# Editing a minibinder against dihydroneopterin aldolase from Leeia

Target sequence: MRKLFFRNLRLMASIGFYQHERLRRQTVHINLEVELDDQRLPADDVQYSLDYDYLRDGVVALVKSRHFNLQESLVESIVDLCFTRPEVHAVCVSSAKLEAYSDVEAVGVEIRTSRAEWQGGA

Starting binder sequence: RRSRRSLERLLRRLREDLAFFERILAQLKRRLANNGGGDEEERYSIEDVAEFVAQWRRRIRAVEAELAAQ

Modelled complex:
Amino acid sequence: MRKLFFRNLRLMASIGFYQHERLRRQTVHINLEVELDDQRLPADDVQYSLDYDYLRDGVVALVKSRHFNLQESLVESIVDLCFTRPEVHAVCVSSAKLEAYSDVEAVGVEIRTSRAEWQGGA
Amino acid sequence: RRSRRSLERLLRRLREDLAFFERILAQLKRRLANNGGGDEEERYSIEDVAEFVAQWRRRIRAVEAELAAQ
């Protein structure tokens, strides 16, 4: 098993149910792991590096695309983005608010799912 | 393996990536137009996603040029 991952991707997001959260972007950390085929790469070739550029830029674009009432909705959109790559077998994606409580480092949602679960959960 | 087949697969993937960014850019532009065009944060978001579109277009042109040279 091989994983591609991002640790604590820091973004300013328009996210949350309350009115003050609609008026002001807040810092979130996105964590992302995707599980890939366990085959050796066929070559040392730049085409394999394009997957993390797409995922990173795709996450940034999704965060900027609209307001999200729920962290779950953002995370589900990121899961969908990951599964557009047919070689992805499973994902673990989280979003955490860093500014929700002064005495809590982060509060968030994590979704762990396989391609089979994702396809079966209409 | 075969350089041509790898480039053709890469090109197809890059075109799918571009389509994703173009859809988001169009969505952002519609929101800005509907909201009267004054939201600075939406303008910055449009600029950022437009740069992603430009990046993917450049990558596509580079692969197309490499295929044409074969």

All structures and binding outcomes here were computed rather than measured.

## Histidine in place of Phe20

Benchmarked against the parent sequence, here the starting binder, the His20 mutant ranked far lower for predicted binding. Phe20, on the binder's first helix, had rested against the target's Gly58, Leu62 and Leu81. The mutant could not be placed reliably on the target, perhaps because a smaller, more polar ring suited that greasy patch poorly.

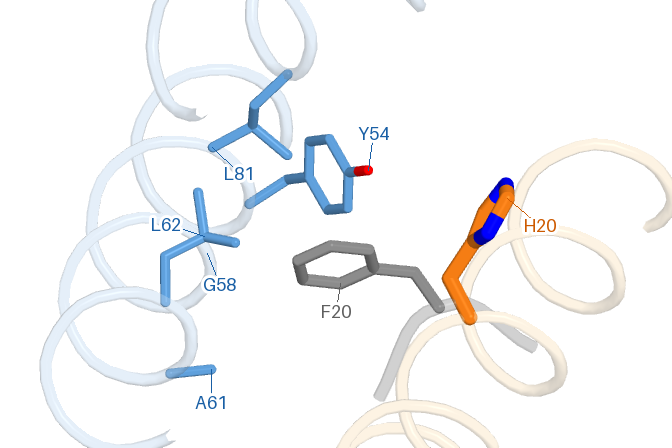
Histidine in place of Phe20, overlaid on the parent's pose near target Gly58, Leu62 and Leu81, with the old side chain gray, the new one orange and target residues blue. In every panel, a dashed line is a polar contact in that particular model; some don't hold up in repeat predictions, and the text doesn't count them.

## Valine in place of Leu28

In the predictions, valine at position 28 appeared to compromise binding severely. Leu28, farther along the first helix, had touched target Ser65, and the mutant had no dependable pose. Valine's shorter reach and weaker helix preference may have mattered, though the modest original contact hardly explained so large a loss.

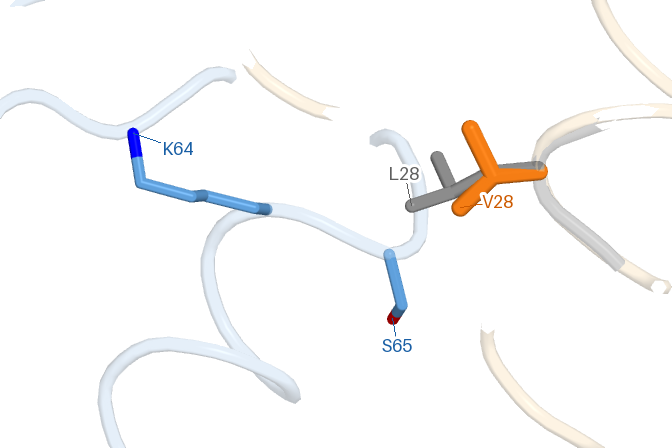
Valine in place of Leu28, overlaid on the parent's pose near target Lys64 and Ser65.

## Asparagine in place of Phe20

Asparagine at position 20 gave a much worse predicted binder. As with histidine, no trustworthy arrangement replaced the one in which Phe20 met target Gly58, Leu62 and Leu81. Together, these mutants suggested that the patch needed a large nonpolar side chain.

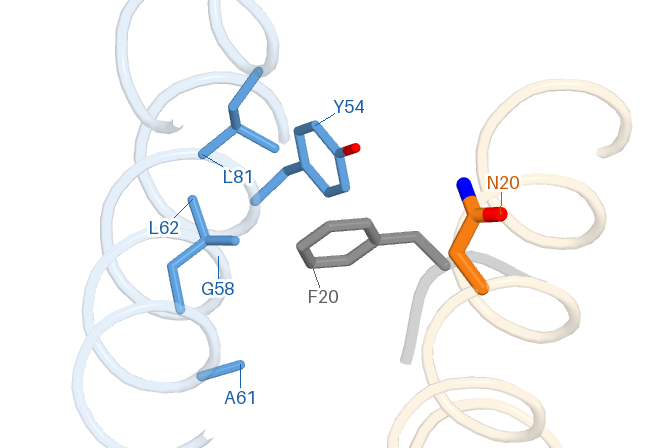
Asparagine in place of Phe20, overlaid on the parent's pose near target Gly58, Leu62 and Leu81.

## Glutamate in place of Ile24

This edit amounted to a large downgrade in modelled binding. Ile24, on the first helix, had lain against target Ala61 and Ser65. The mutant adopted a different pose, with Glu24 only grazing target Lys64. Burying a carboxylate against that small, uncharged surface was probably too costly.

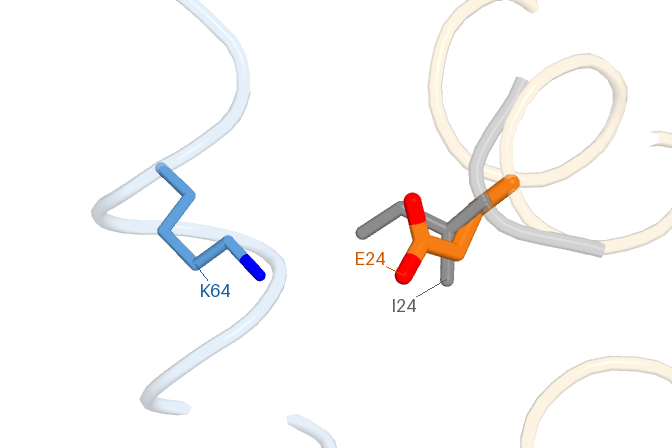
Glutamate in place of Ile24 near target Lys64, with the parent overlaid on the new pose.

## Lysine in place of Arg59

Lysine at position 59 was evaluated for its effect on predicted binding, and the call was neutral. Like the arginine, this second-helix lysine touched target Leu50 and formed a salt bridge with target Asp53. Either long, positive side chain apparently served, and the parent kept Arg59.

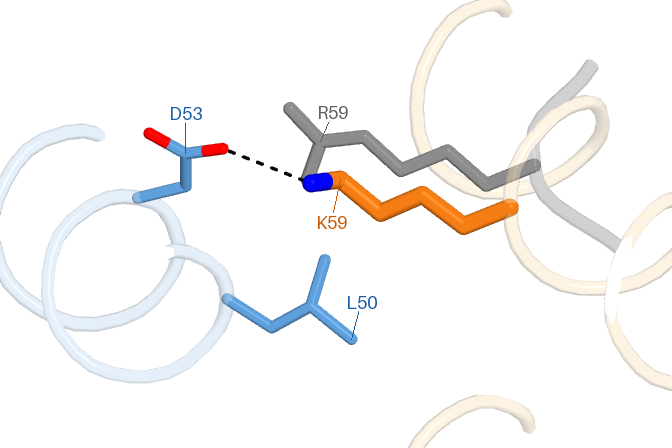
Lysine in place of Arg59, with target Leu50 and Asp53.

## Aspartate in place of Ser45

Against the parent sequence, the Asp45 mutant ranked higher for predicted binding. Ser45, on the second helix, had simply leaned against target Lys64. Aspartate kept that contact and added salt bridges to the target's Lys64 and Arg25, so a negative charge within reach of these positive groups likely accounted for the gain. This mutant became the parent sequence.

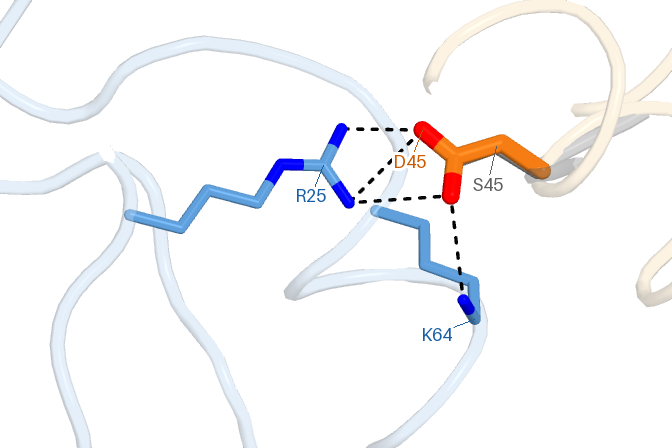
Aspartate in place of Ser45, with target Arg25 and Lys64.

## Tyrosine in place of Val49

According to the calculations, tyrosine at position 49 appeared to weaken binding sharply. Val49, on the second helix, had sat against target Ala61, whereas the mutant yielded no credible complex. A bulky, rigid ring may not have fitted where the helices approached so closely.

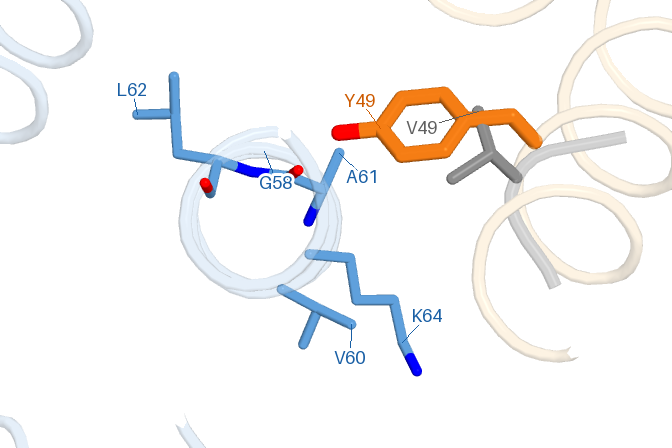
Tyrosine in place of Val49, overlaid on the parent's pose near target Val60, Ala61 and Lys64.

## Lysine in place of Arg13

Lysine at position 13 brought essentially no change in predicted binding. Arg13, on the first helix, had paired with target Glu87 while lying against the like-charged target Arg85. Lysine did the same and also bridged to target Asp51, but binder Arg31 lost a hydrogen bond to the backbone of target Lys64. These changes may have offset each other, and Arg13 stayed.

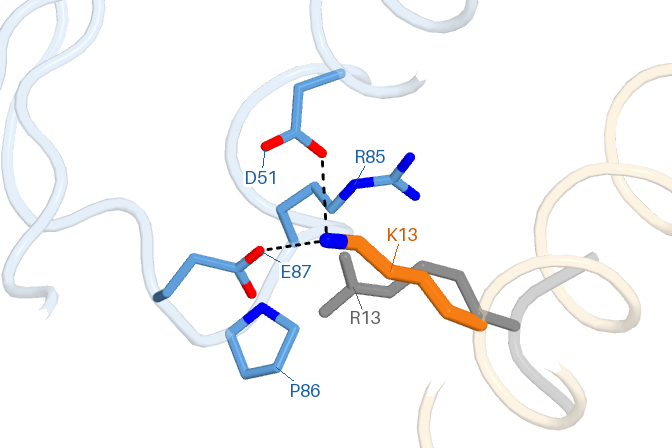
Lysine in place of Arg13, with target Asp51, Arg85 and Glu87.

## Glutamate in place of Asp17

This counted as a neutral edit for modelled binding. Both acids, on the first helix, contacted target Tyr54 and formed a salt bridge with target Arg85, suggesting that the extra length mattered little. Binder Arg31 was no longer near the like-charged target Arg25, without evident benefit. Asp17 was retained.

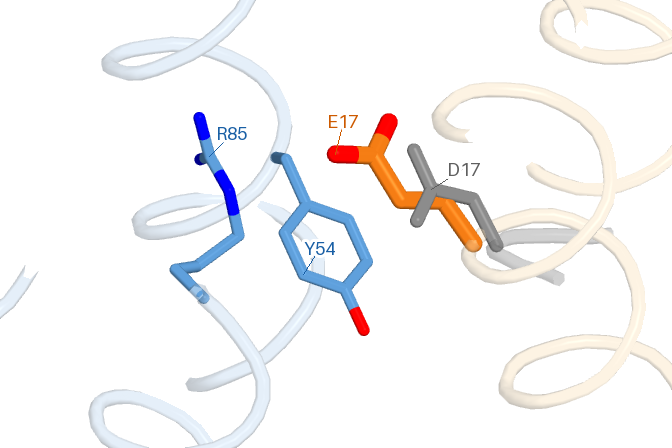
Glutamate in place of Asp17, with target Tyr54 and Arg85.

## Proline in place of Asp48

Proline at position 48 was assessed for predicted binding, and the call was strongly unfavorable. Asp48, on the second helix, had lain against target Lys64 and formed a salt bridge with it. Proline touched target Ala61 and Lys64 but could not pair charges, and the pose shifted. Binder Phe20 left target Gly58 and Leu62 for Asp80 and Thr84, while binder Phe21 exchanged target Asp57 for Leu62. Both the lost charge and proline's tendency to bend helices could have contributed.

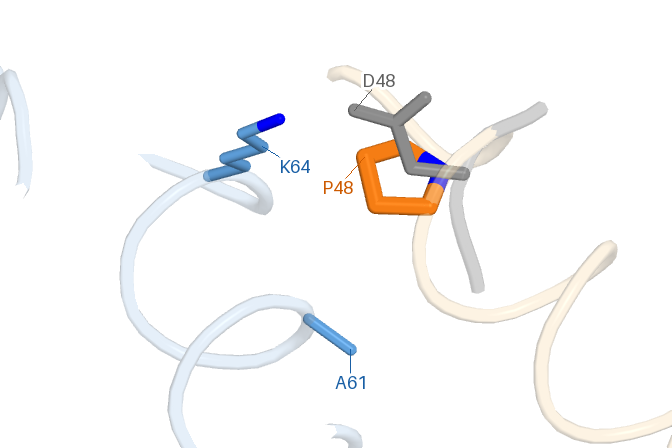
Proline in place of Asp48 near target Ala61 and Lys64, with the parent overlaid on the new pose.

## Lysine in place of Ile24

Compared with the parent sequence, the Lys24 mutant ranked far lower for predicted binding. Isoleucine had covered target Ala61 and Ser65, but with lysine the model found no convincing placement. Since glutamate had also fared badly, the site seemed to need nonpolar bulk rather than a charge of either sign.

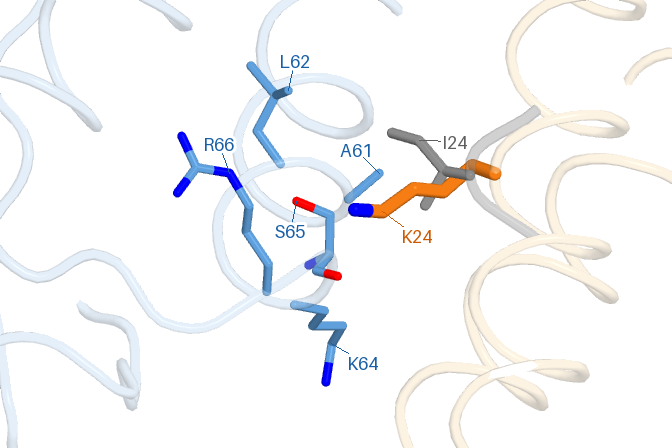
Lysine in place of Ile24, overlaid on the parent's pose near target Ala61, Lys64 and Ser65.

## Threonine in place of Ser6

In the model, threonine at position 6 appeared to be neutral for binding. Ser6, early in the first helix, had hydrogen-bonded to target Gln47, whereas threonine made no lasting contact. Binder Arg31 also lost its hydrogen bond to the backbone of target Lys64. Neither bond seemed essential, and the parent kept Ser6.

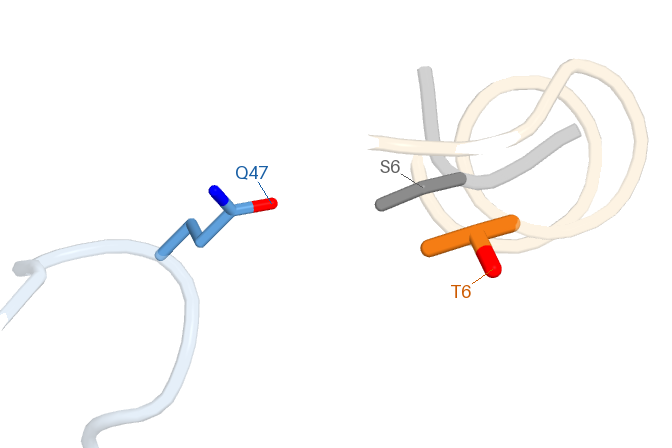
Threonine in place of Ser6, with target Gln47.

## Glutamate in place of Asp48

Glutamate at position 48 made no real difference to predicted binding. It preserved the salt bridge to target Lys64, although it no longer nestled against that side chain as aspartate had. Unlike proline, it offered both negative charge and compatibility with a helix, which was apparently enough. Asp48 remained.

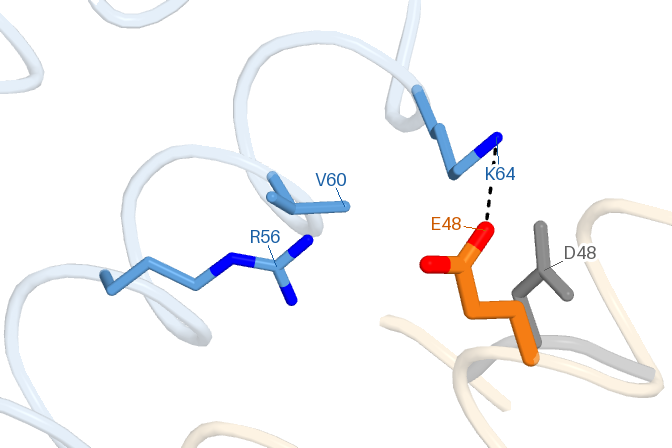
Glutamate in place of Asp48, with target Arg56, Val60 and Lys64.

## Tyrosine in place of Phe21

This edit proved a steep downgrade in computed binding. Phe21, on the first helix, had fitted against target Tyr54, Asp57, Gly58 and Ala61. Tyrosine kept those contacts and added hydrogen bonds to the backbone of Tyr54 and Gly58. However, binder Trp56 lost contact with target Asp53 and Asp57, and binder Arg31 no longer lay near target Arg25. The hydroxyl may have crowded a snug site and disturbed the tryptophan, at a cost the new bonds did not repay.

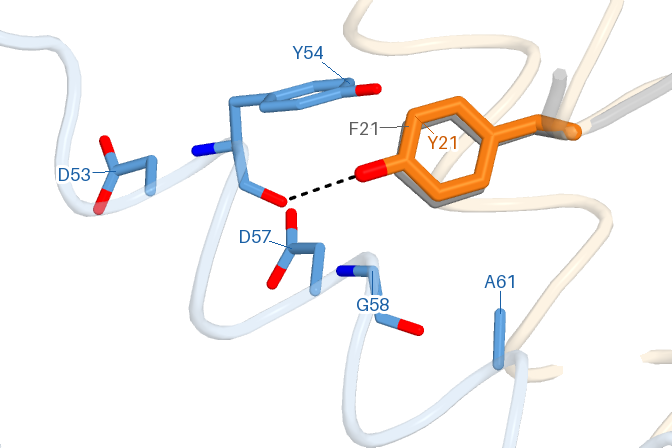
Tyrosine in place of Phe21, with target Tyr54, Asp57, Gly58 and Ala61.

## Lysine in place of Gln55

Lysine at position 55 was evaluated for predicted binding, and the call was favorable. Gln55, on the second helix, had only brushed target Asp57. Lysine formed salt bridges with target Asp53 and Asp57, so its long, positive side chain plausibly complemented this acidic stretch of helix. The mutant, carrying Asp45 and Lys55, became the parent sequence.

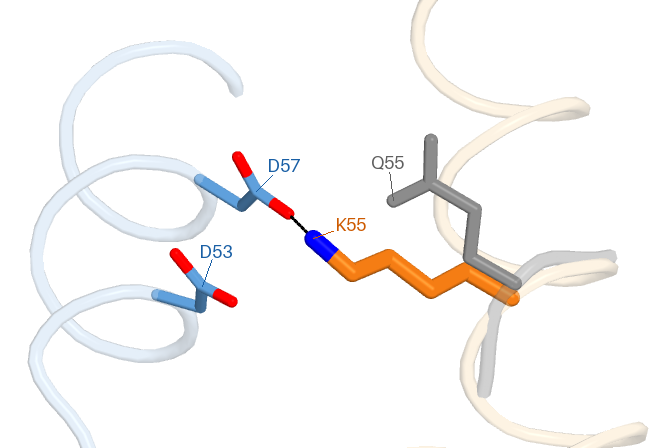
Lysine in place of Gln55, with target Asp53 and Asp57.

## Glutamine in place of Glu41

Measured by prediction against the parent sequence, the Gln41 mutant ranked about equally for binding. Glu41, near the start of the second helix, had touched target Arg25 and formed a salt bridge with it. Glutamine kept only the touch. The charge may have been dispensable because binder Asp45 could also pair with Arg25. Glu41 was kept.

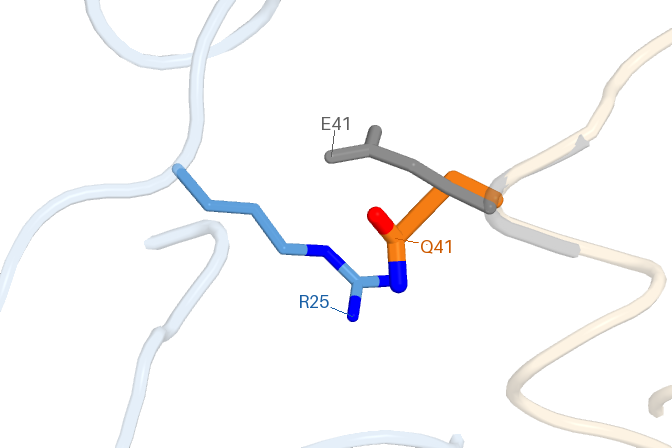
Glutamine in place of Glu41, with target Arg25.

## Glutamate in place of Asp48, with Lys55 present

In the calculations, glutamate at position 48 again appeared to be neutral for binding. This time it retained both aspartate's close contact with target Lys64 and the salt bridge. The position seemed to accept either acid, and the parent was unchanged.

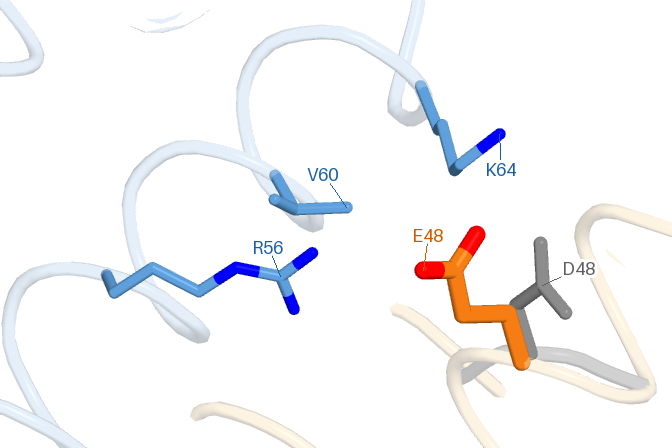
Glutamate in place of Asp48 in the Lys55 parent, with target Arg56, Val60 and Lys64.

## Glutamine in place of Asn35

Glutamine at position 35 left predicted binding about where it was. Neither amide, at the end of the first helix, made a persistent contact with the target, so the edit presumably had little to act on. Asn35 stayed.

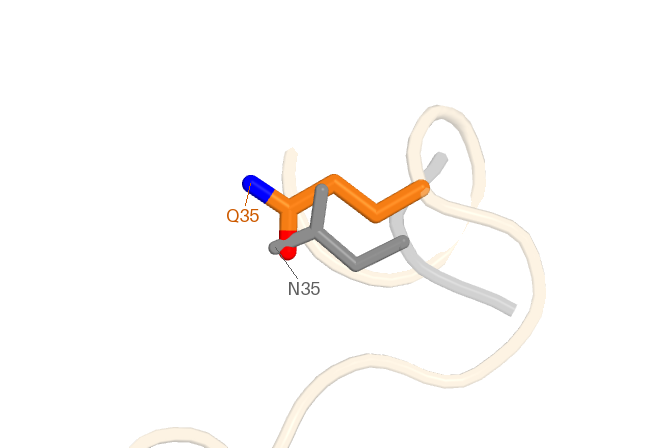
Glutamine in place of Asn35, with no target residue close enough to be drawn.

## Leucine in place of Val49

This was a neutral edit for modelled binding. Leucine sat against target Ala61 just as valine had. Taken with the tyrosine mutant, this suggested room for a slightly larger aliphatic group but not for a big, hydroxyl-bearing ring. Val49 was retained.

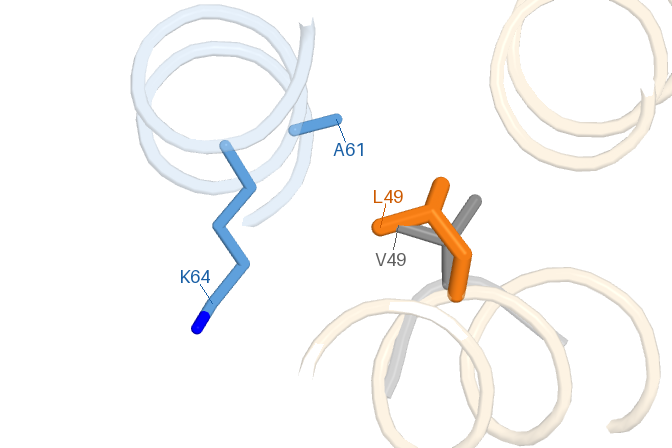
Leucine in place of Val49, with target Ala61 and Lys64.

## The final design

The best design carried aspartate in place of Ser45 and lysine in place of Gln55. It ranked far above the starting binder for predicted binding, and its interface was modelled with confidence.

Final binder sequence: RRSRRSLERLLRRLREDLAFFERILAQLKRRLANNGGGDEEERYDIEDVAEFVAKWRRRIRAVEAELAAQ

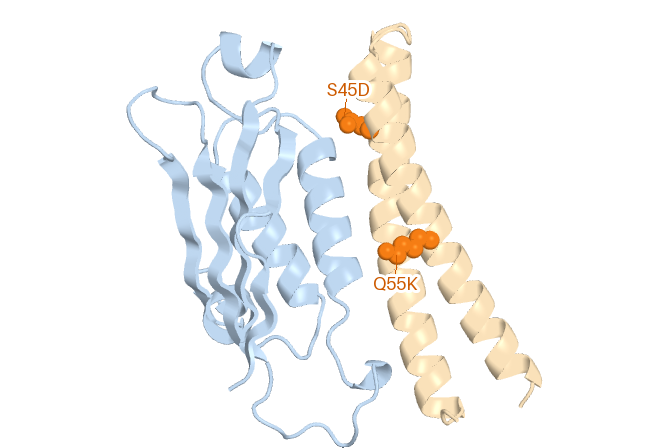
The whole final complex, with the target pale blue, the binder pale orange and the side chains of Asp45 and Lys55 as orange spheres.

## What this target wants from a binder

The predictions favored a nonpolar core laid along the target helix from Tyr54 to Ser65. On the binder, that meant phenylalanine at 20 and 21, isoleucine at 24, leucine at 28, and valine or leucine at 49. Binder Phe52 and Trp56 covered the same helix but were never edited.

Around that core, the predictions favored complementary charges, and both gains came from giving a neutral binder residue a charge that reached opposite charges on the target. Aspartate at 45 met target Arg25 and Lys64, and lysine at 55 met target Asp53 and Asp57. Existing pairs were more forgiving: either acid served at binder positions 17 and 48, either arginine or lysine served at 13 and 59, and position 41 tolerated glutamine.

The predictions disfavored smaller polar residues at binder position 20, either charge at 24, valine at 28, proline at 48, and tyrosine at 21 or 49. Extra hydrogen bonds in the core did not guarantee better predicted binding.